The target is the alanine and proline rich membrane protein of the Mycobacterium simiae complex.

Target sequence: MGLLAVATSSRQVFDAGSRYLSTKLAEQPATPPDLAAAIQKLANIYQQLAIDYLAEAPDSETNPLIRAGTDAHTTIEGLCK

Starting nanobody, numbered sequentially along the chain: QVQLQESGGGLVQPGGSLRLSCSASGSDFFLIGMGWYRQALGKQRELVANIRRSGSTNYIDSVKGRFTISRDNAKNMVYLQMNSLKPEDTAVYFCNAAALDFGGLFTLLTYWGQGTQVTVSS

The two are predicted to dock like this:
Amino acid sequence: MGLLAVATSSRQVFDAGSRYLSTKLAEQPATPPDLAAAIQKLANIYQQLAIDYLAEAPDSETNPLIRAGTDAHTTIEGLCK
Amino acid sequence: QVQLQESGGGLVQPGGSLRLSCSASGSDFFLIGMGWYRQALGKQRELVANIRRSGSTNYIDSVKGRFTISRDNAKNMVYLQMNSLKPEDTAVYFCNAAALDFGGLFTLLTYWGQGTQVTVSS
């Protein structure tokens, strides 16, 4: 991941992750609807995390989003089988 | 993938000091933050302190002024300096990390160490 090799902040890496997922989804119009929805959900979570880290939001706001991100990944893995 | 390894636990007298260390190793990851949790016998695991990649720290009230979390970015290390230890600090201390794993799926994961025992004799 070339962009992540230069990233120095959590905001930058989550922004990159959100953009990566959105771009991959747009490039793959035949993605099954349930998988596409799960990927969009993860991209939205990363966008919110990027905003929260930029705003220096407290752990009470970022921790639930981190958990939501790990849960969304589990959903995506299950749909890719 | 990230592996966490703790060290520095042990037996200490009240008022004494210990320094816990945790190393994060592996490939294809970006650390979001690291921290320390503890679990006393018969109790739920609780946050002690965490430090973000930015250097921003957070502590629970019972350890403020006594414990200091720090990190060494070049070594992927986090430390917990514990001063003025009390019997109620006795617990297993766990290193924790949140990381973005980009080895194929751009995955946000949390990782735990195996824990290191801290015992403060009364």

All structures and binding effects described here are computed predictions rather than experimental measurements.

## Trial 1: Position 107

The swap p.Thr107Arg leaves the nanobody a stronger predicted binder. Threonine at this CDR3 position rests against the target's His73. Arginine keeps that contact and adds a salt bridge to Glu77, one helical turn further along, probably because its long, positively charged side chain reaches a carboxylate that threonine cannot. The binder's Phe30 also gains contact with target Thr8. This design becomes the current lead.

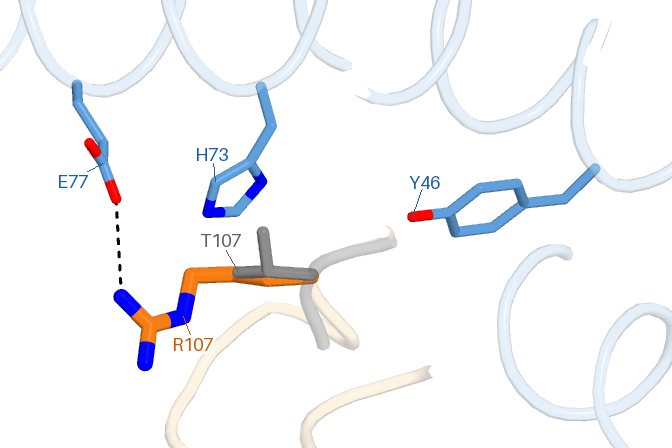
The p.Thr107Arg site, with the old side chain in gray, the new one in orange, and target residues Tyr46, His73 and Glu77 in blue. Only one of the repeated predictions is pictured each time, with dashes for its possible hydrogen bonds; the text goes by what most predictions agree on, which may be fewer bonds.

## Trial 2: Positions 53 and 100

With p.Arg53Gln and p.Leu100Val in place, the binder is predicted to bind the target better. In CDR2, Arg53 only grazes the target's Thr8 and Ser10, whereas glutamine forms a hydrogen bond to the backbone of Thr8. In CDR3, the shorter valine keeps leucine's packing against target Val13 and Phe14 but gives up Tyr46. The new hydrogen bond may explain the gain, although neither swap is tested alone. Both are carried forward.

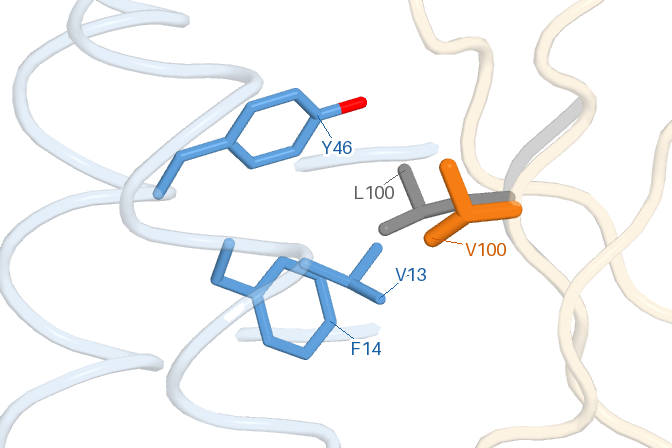
The p.Leu100Val site with target residues Val13, Phe14 and Tyr46.

## Trial 3: Positions 30 and 58

Due to p.Phe30Ile and p.Asn58Arg, the predicted interaction is severely undermined. In the current lead, Phe30 of CDR1 lies against the target's Thr8, Ser9 and Val13, while Asn58 of CDR2 only skims target Asp59. The variant cannot be placed reliably on the target, so its contacts are unknown. Losing the broad aromatic ring is a reasonable suspect, but the arginine could also be responsible. Neither swap is kept.

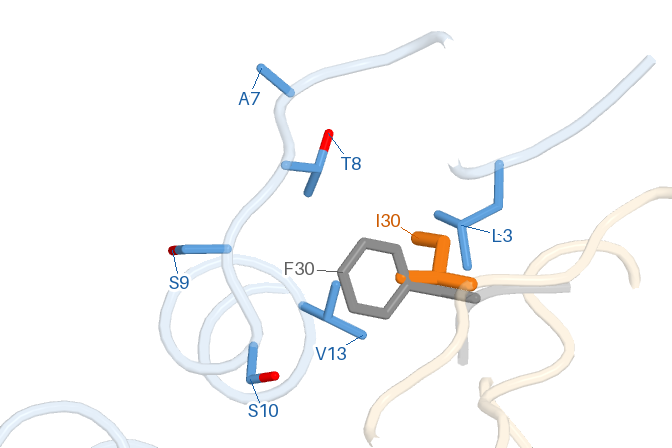
The p.Phe30Ile site with target residues including Thr8, Ser9 and Val13.

## Trial 4: Position 52

After p.Arg52Pro, the binder is expected to bind far more loosely. Arg52 of CDR2 packs against the target's Tyr53, donates a hydrogen bond to the backbone of Ala57 and forms a salt bridge with Asp59. Proline offers neither the charge nor the hydrogen-bond donors, and its ring may also distort the loop. No dependable binding arrangement emerges, and the current lead retains arginine.

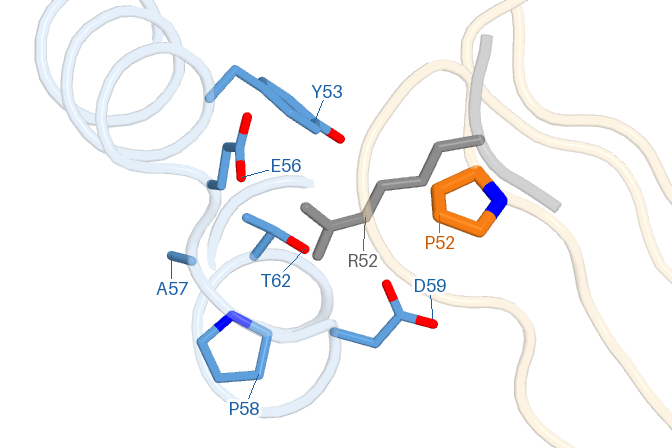
The p.Arg52Pro site with target residues including Tyr53, Ala57 and Asp59.

## Trial 5: Position 56

The swap p.Ser56Arg makes the nanobody a stronger binder in the prediction. Serine at this CDR2 position scarcely reaches the target's Glu56, but arginine lies against that residue and hydrogen-bonds to its backbone. Target Glu56 also gains a salt bridge with the binder's Arg52 and a hydrogen bond with its Ser54. The longer side chain thus appears to help CDR2 settle against this acidic target loop. The swap enters the current lead.

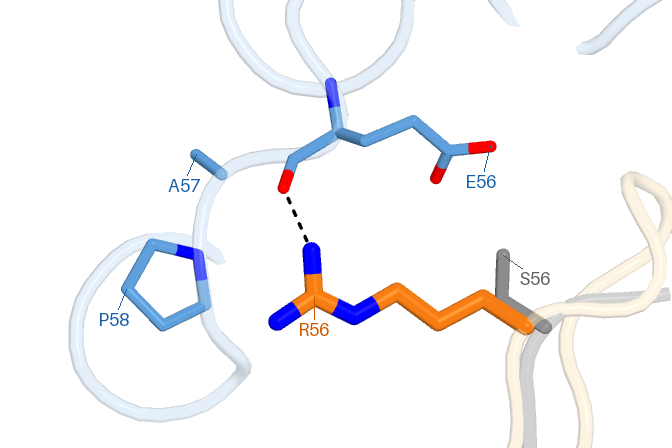
The p.Ser56Arg site with target residues Glu56, Ala57 and Pro58.

## Trial 6: Position 56

With p.Arg56Gln in place, the binder is expected to bind the target less well. Glutamine makes only marginal contact with the target's Glu56, losing arginine's packing and its hydrogen bond to the backbone. The links from binder Arg52 and Ser54 to that glutamate disappear as well. This return to a serine-like pattern suggests that close contact here supports the neighboring polar network. Arginine stays.

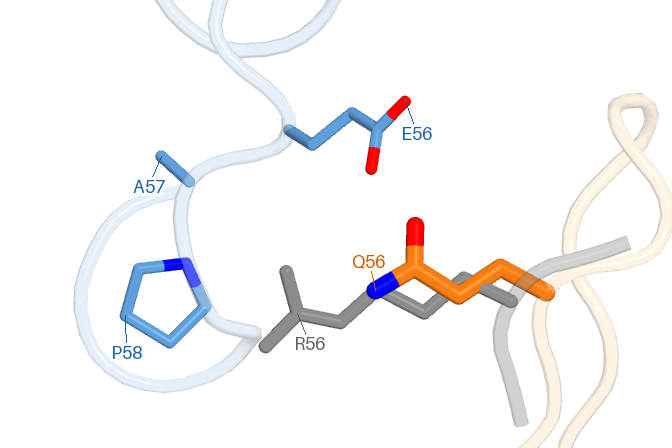
The p.Arg56Gln site with target residues Glu56, Ala57 and Pro58.

## Trial 7: Positions 31 and 52

Due to p.Leu31Phe and p.Arg52Ser, the modelled interaction is greatly weakened. Leu31 of CDR1 has no persistent contact with the target. Arg52, by contrast, now bridges to the target's Glu56 and Asp59, packs against Tyr53, and hydrogen-bonds to Thr62 and the Ala57 backbone. Short, neutral serine could hardly replace these contacts, and the variant's position on the target is unresolved. Losing arginine is the likelier cause, though the phenylalanine may contribute. Both swaps are discarded.

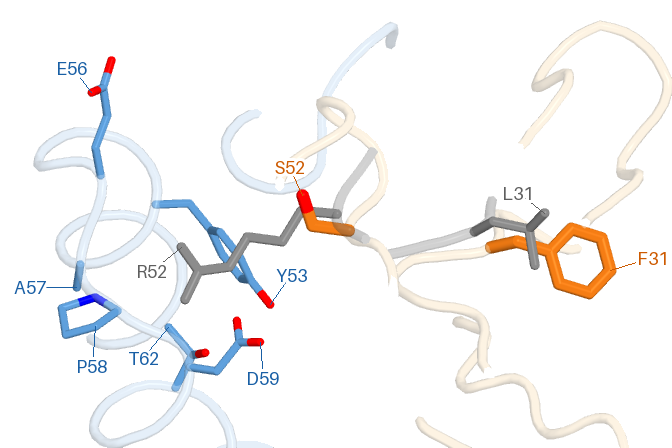
The design carrying p.Leu31Phe and p.Arg52Ser, with target residues including Tyr53, Glu56, Asp59 and Thr62.

## Trial 8: Position 98

After p.Ala98Leu, the binder is predicted to bind more tightly. Alanine at this CDR3 position makes no lasting target contact, whereas leucine reaches Ile66 on a target helix. Bringing these aliphatic side chains together probably buries additional hydrophobic surface, enough to outweigh the contact that binder Val100 loses with target Phe14. Leucine joins the current lead.

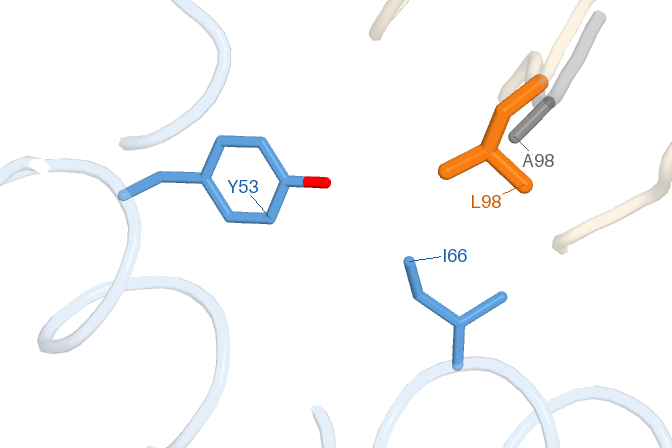
The p.Ala98Leu site with target residues Tyr53 and Ile66.

## Trial 9: Positions 98 and 106

Together, p.Leu98Met and p.Phe106Asp leave the nanobody a much weaker predicted binder. Methionine preserves the contact with target Ile66. Phe106 of CDR3 covers the target's Leu4, Ala16, Gly17 and Tyr20, and its backbone hydrogen-bonds to Tyr46 and His73. Aspartate touches Met1 and Leu4 and keeps only the bond to Tyr46. Nearby, binder Leu105 parts from target Tyr20, and binder Leu108 loses both its packing and its hydrogen bond with Tyr46. The disruption seems to center on position 106, but this trial cannot separate the swaps, and neither is kept.

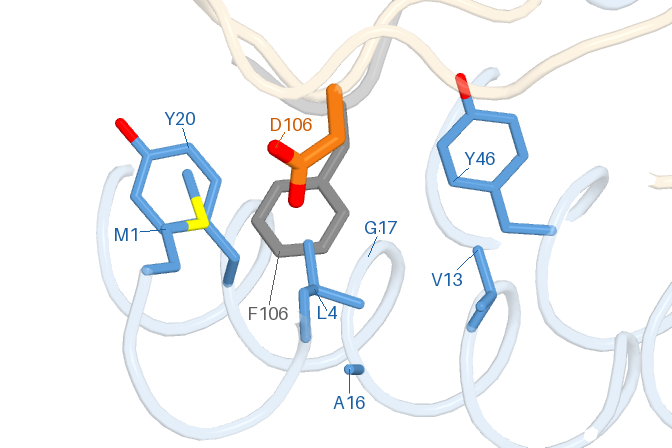
The p.Phe106Asp site with target residues including Met1, Leu4, Ala16, Gly17, Tyr20 and Tyr46.

## Trial 10: Position 104

With p.Gly104Pro in place, the binder is predicted to bind the target about as well as before. Gly104 of CDR3 has no stable target contact. With proline, the backbone at this position hydrogen-bonds to the target's Tyr20, while binder Leu105 stops packing against the same tyrosine. The gain and loss may simply cancel, and the current lead keeps glycine.

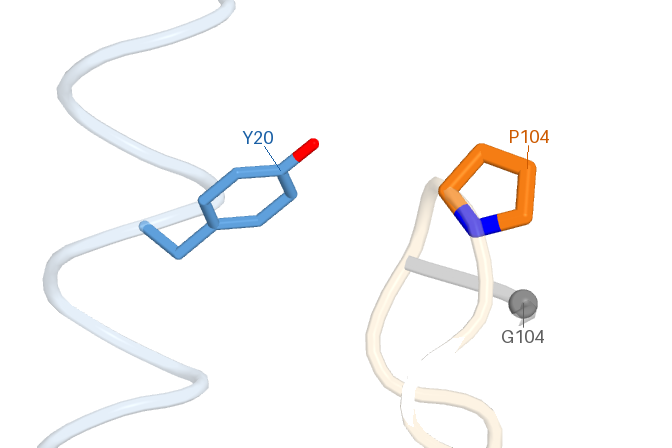
The p.Gly104Pro site with target Tyr20, showing the old binder superimposed on the new pose.

## Trial 11: Position 106

Due to p.Phe106Asp alone, the computed interaction is undermined. Aspartate retains contact with target Leu4 and the backbone hydrogen bond to Tyr46, but loses Ala16, Gly17, Tyr20 and the bond to His73. Binder Leu105 again leaves Tyr20. The target's small alanine and glycine expose a helix face that probably suits a flat ring much better than a carboxylate, which prefers water. The predicted loss is smaller than in trial 9, suggesting that methionine adds to the damage there. Phenylalanine stays.

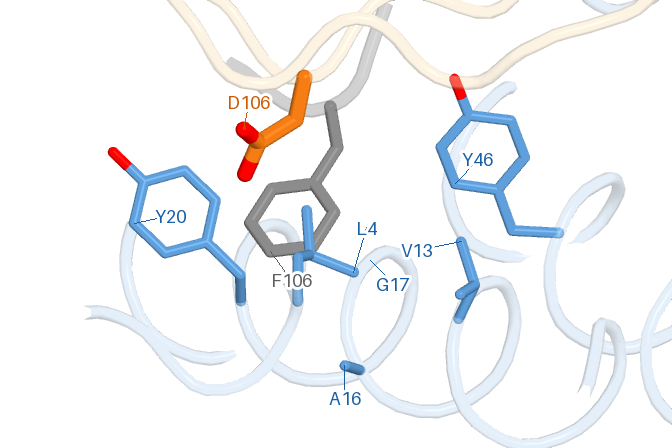
The p.Phe106Asp site with target residues including Leu4, Ala16, Gly17, Tyr20 and Tyr46.

## Trial 12: Positions 56, 109 and 110

After p.Arg56Met, p.Leu109Gly and p.Thr110Tyr, the binder is expected to bind more tightly. Methionine gives up arginine's hydrogen bond to the backbone of target Glu56 but still packs against that residue, so contact may matter more than charge here. In CDR3, neither Leu109 nor Thr110 engages the target consistently; their replacements bring glycine into faint contact with target Thr70 and tyrosine against Ile66. The gain cannot be assigned to any one swap, and all three pass into the current lead.

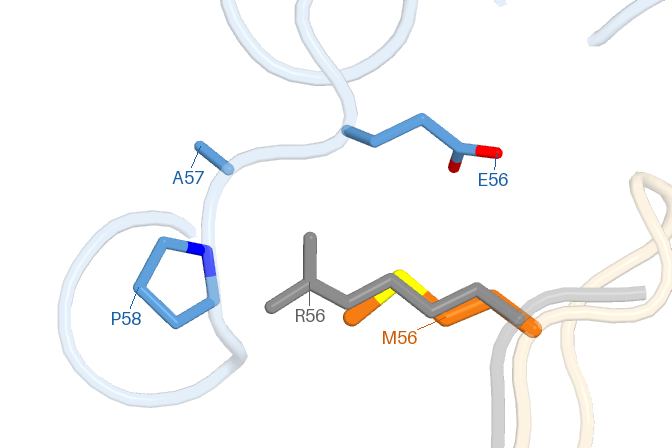
The p.Arg56Met site with target residues Glu56, Ala57 and Pro58.

## Trial 13: Position 110

The swap p.Tyr110Val leaves the nanobody a roughly equally good binder in the model. Tyrosine packs against the target's Ile66, which the smaller valine only brushes. The ring therefore seems dispensable, perhaps because the binder's Leu98 and Leu108 already cover Ile66, and its packing is unlikely to explain the preceding gain by itself. The current lead retains tyrosine.

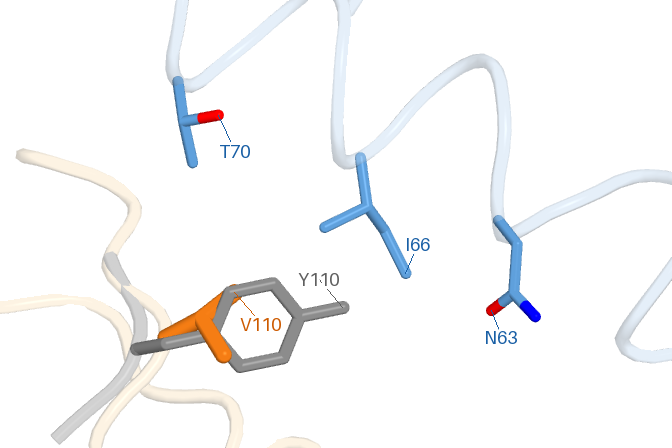
The p.Tyr110Val site with target residues Asn63, Ile66 and Thr70.

## Trial 14: Positions 30, 52 and 107

With p.Phe30Met, p.Arg52Tyr and p.Arg107Gln in place, the binder is predicted to bind far worse. These swaps remove the ring that lies on target Thr8, Ser9, Ser10 and Val13, the charge that pairs with Glu56 and Asp59, and the charge that pairs with Glu77. The resulting complex is too uncertain for new contacts to be read, and the loss cannot be divided among the swaps. None is carried forward.

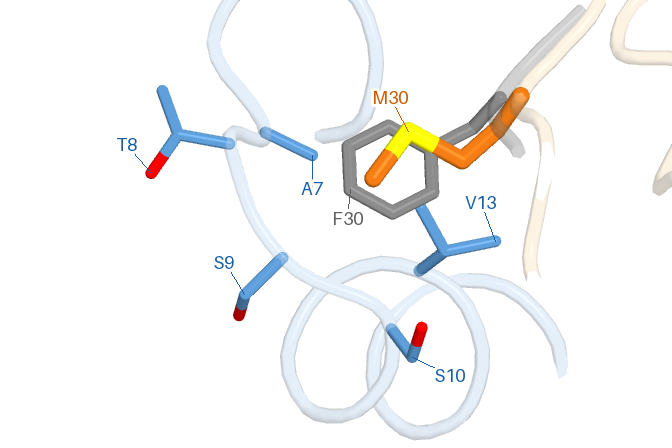
The p.Phe30Met site with target residues including Thr8, Ser9, Ser10 and Val13.

## Trial 15: Position 52

Due to p.Arg52Tyr alone, the predicted interaction is severely weakened. Tyrosine rests against target Asp59 but loses arginine's salt bridges, its hydrogen bond to the Ala57 backbone and its packing on Tyr53. The binder's Ile32 also leaves Tyr53, and its Asn50 and Ser54 lose their hydrogen bonds to Asp59 and Glu56, respectively. New contacts from binder Val100 to target Phe14, and from binder Leu108 to target Gly69 and Thr70, do not compensate. As with proline and serine, a neutral replacement seems unable to anchor the acidic loop, and arginine stays.

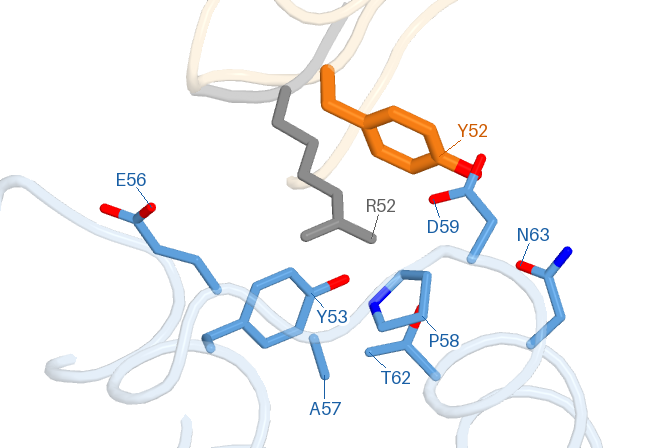
The p.Arg52Tyr site with target residues including Tyr53, Glu56, Ala57 and Asp59.

## Trial 16: Position 108

After p.Leu108Tyr, the binder is predicted to bind more loosely. Leu108 of CDR3 nestles among the target's Phe14, Tyr46 and Ile66, with its backbone hydrogen-bonded to Tyr46 and His73. Tyrosine keeps that packing, extends to Leu49 and Gly69, and hydrogen-bonds to the Ile66 backbone, yet the bonds to Tyr46 and His73 are lost. The bulkier ring may displace the binder's main chain, costing more than the wider contact returns. Leucine is retained.

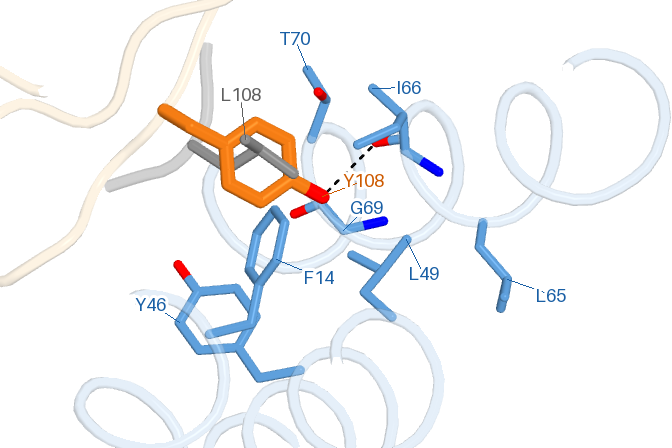
The p.Leu108Tyr site with target residues including Phe14, Tyr46, Leu49, Ile66 and Gly69.

## The final design

The best design overall comes from trial 12. It differs from the start by p.Arg53Gln, p.Ser56Met, p.Ala98Leu, p.Leu100Val, p.Thr107Arg, p.Leu109Gly and p.Thr110Tyr. Its interface is modelled with confidence, and it is predicted to bind far better than the starting nanobody.

Final sequence: QVQLQESGGGLVQPGGSLRLSCSASGSDFFLIGMGWYRQALGKQRELVANIRQSGMTNYIDSVKGRFTISRDNAKNMVYLQMNSLKPEDTAVYFCNALAVDFGGLFRLGYYWGQGTQVTVSS

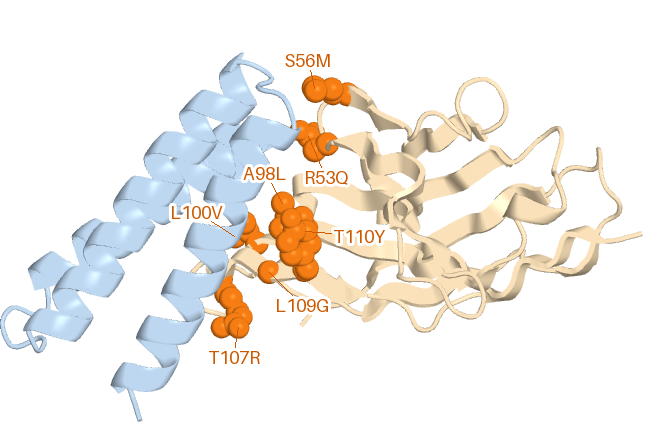
The whole final complex, with the target in pale blue, the binder in pale orange, and side chains that differ from the start as orange spheres.

## What the target wants from a binder

The predictions favor positive charge at two acidic sites. Binder Arg52 pairs with target Glu56 and Asp59, supported by hydrogen bonds from binder Asn50 and Ser54, while binder Arg107 reaches target Glu77. Binder position 56 appears to need a long side chain that lies against target Glu56, as arginine and methionine do.

On the target's helices, the predictions favor well-fitted hydrophobic side chains: binder Phe106 over Ala16, Gly17 and Tyr20, binder Leu108 among Phe14, Tyr46 and Ile66, and binder Leu98 against Ile66. Binder Phe30, beside target Val13, also seems worth preserving, although it is never changed alone. Binder positions 104 and 110 tolerate the alternatives tried.

The predictions disfavor removing arginine from binder position 52, placing glutamine at 56 or aspartate at 106, and enlarging 108 to tyrosine, where broader packing does not appear to repay the loss of the binder's backbone hydrogen bonds.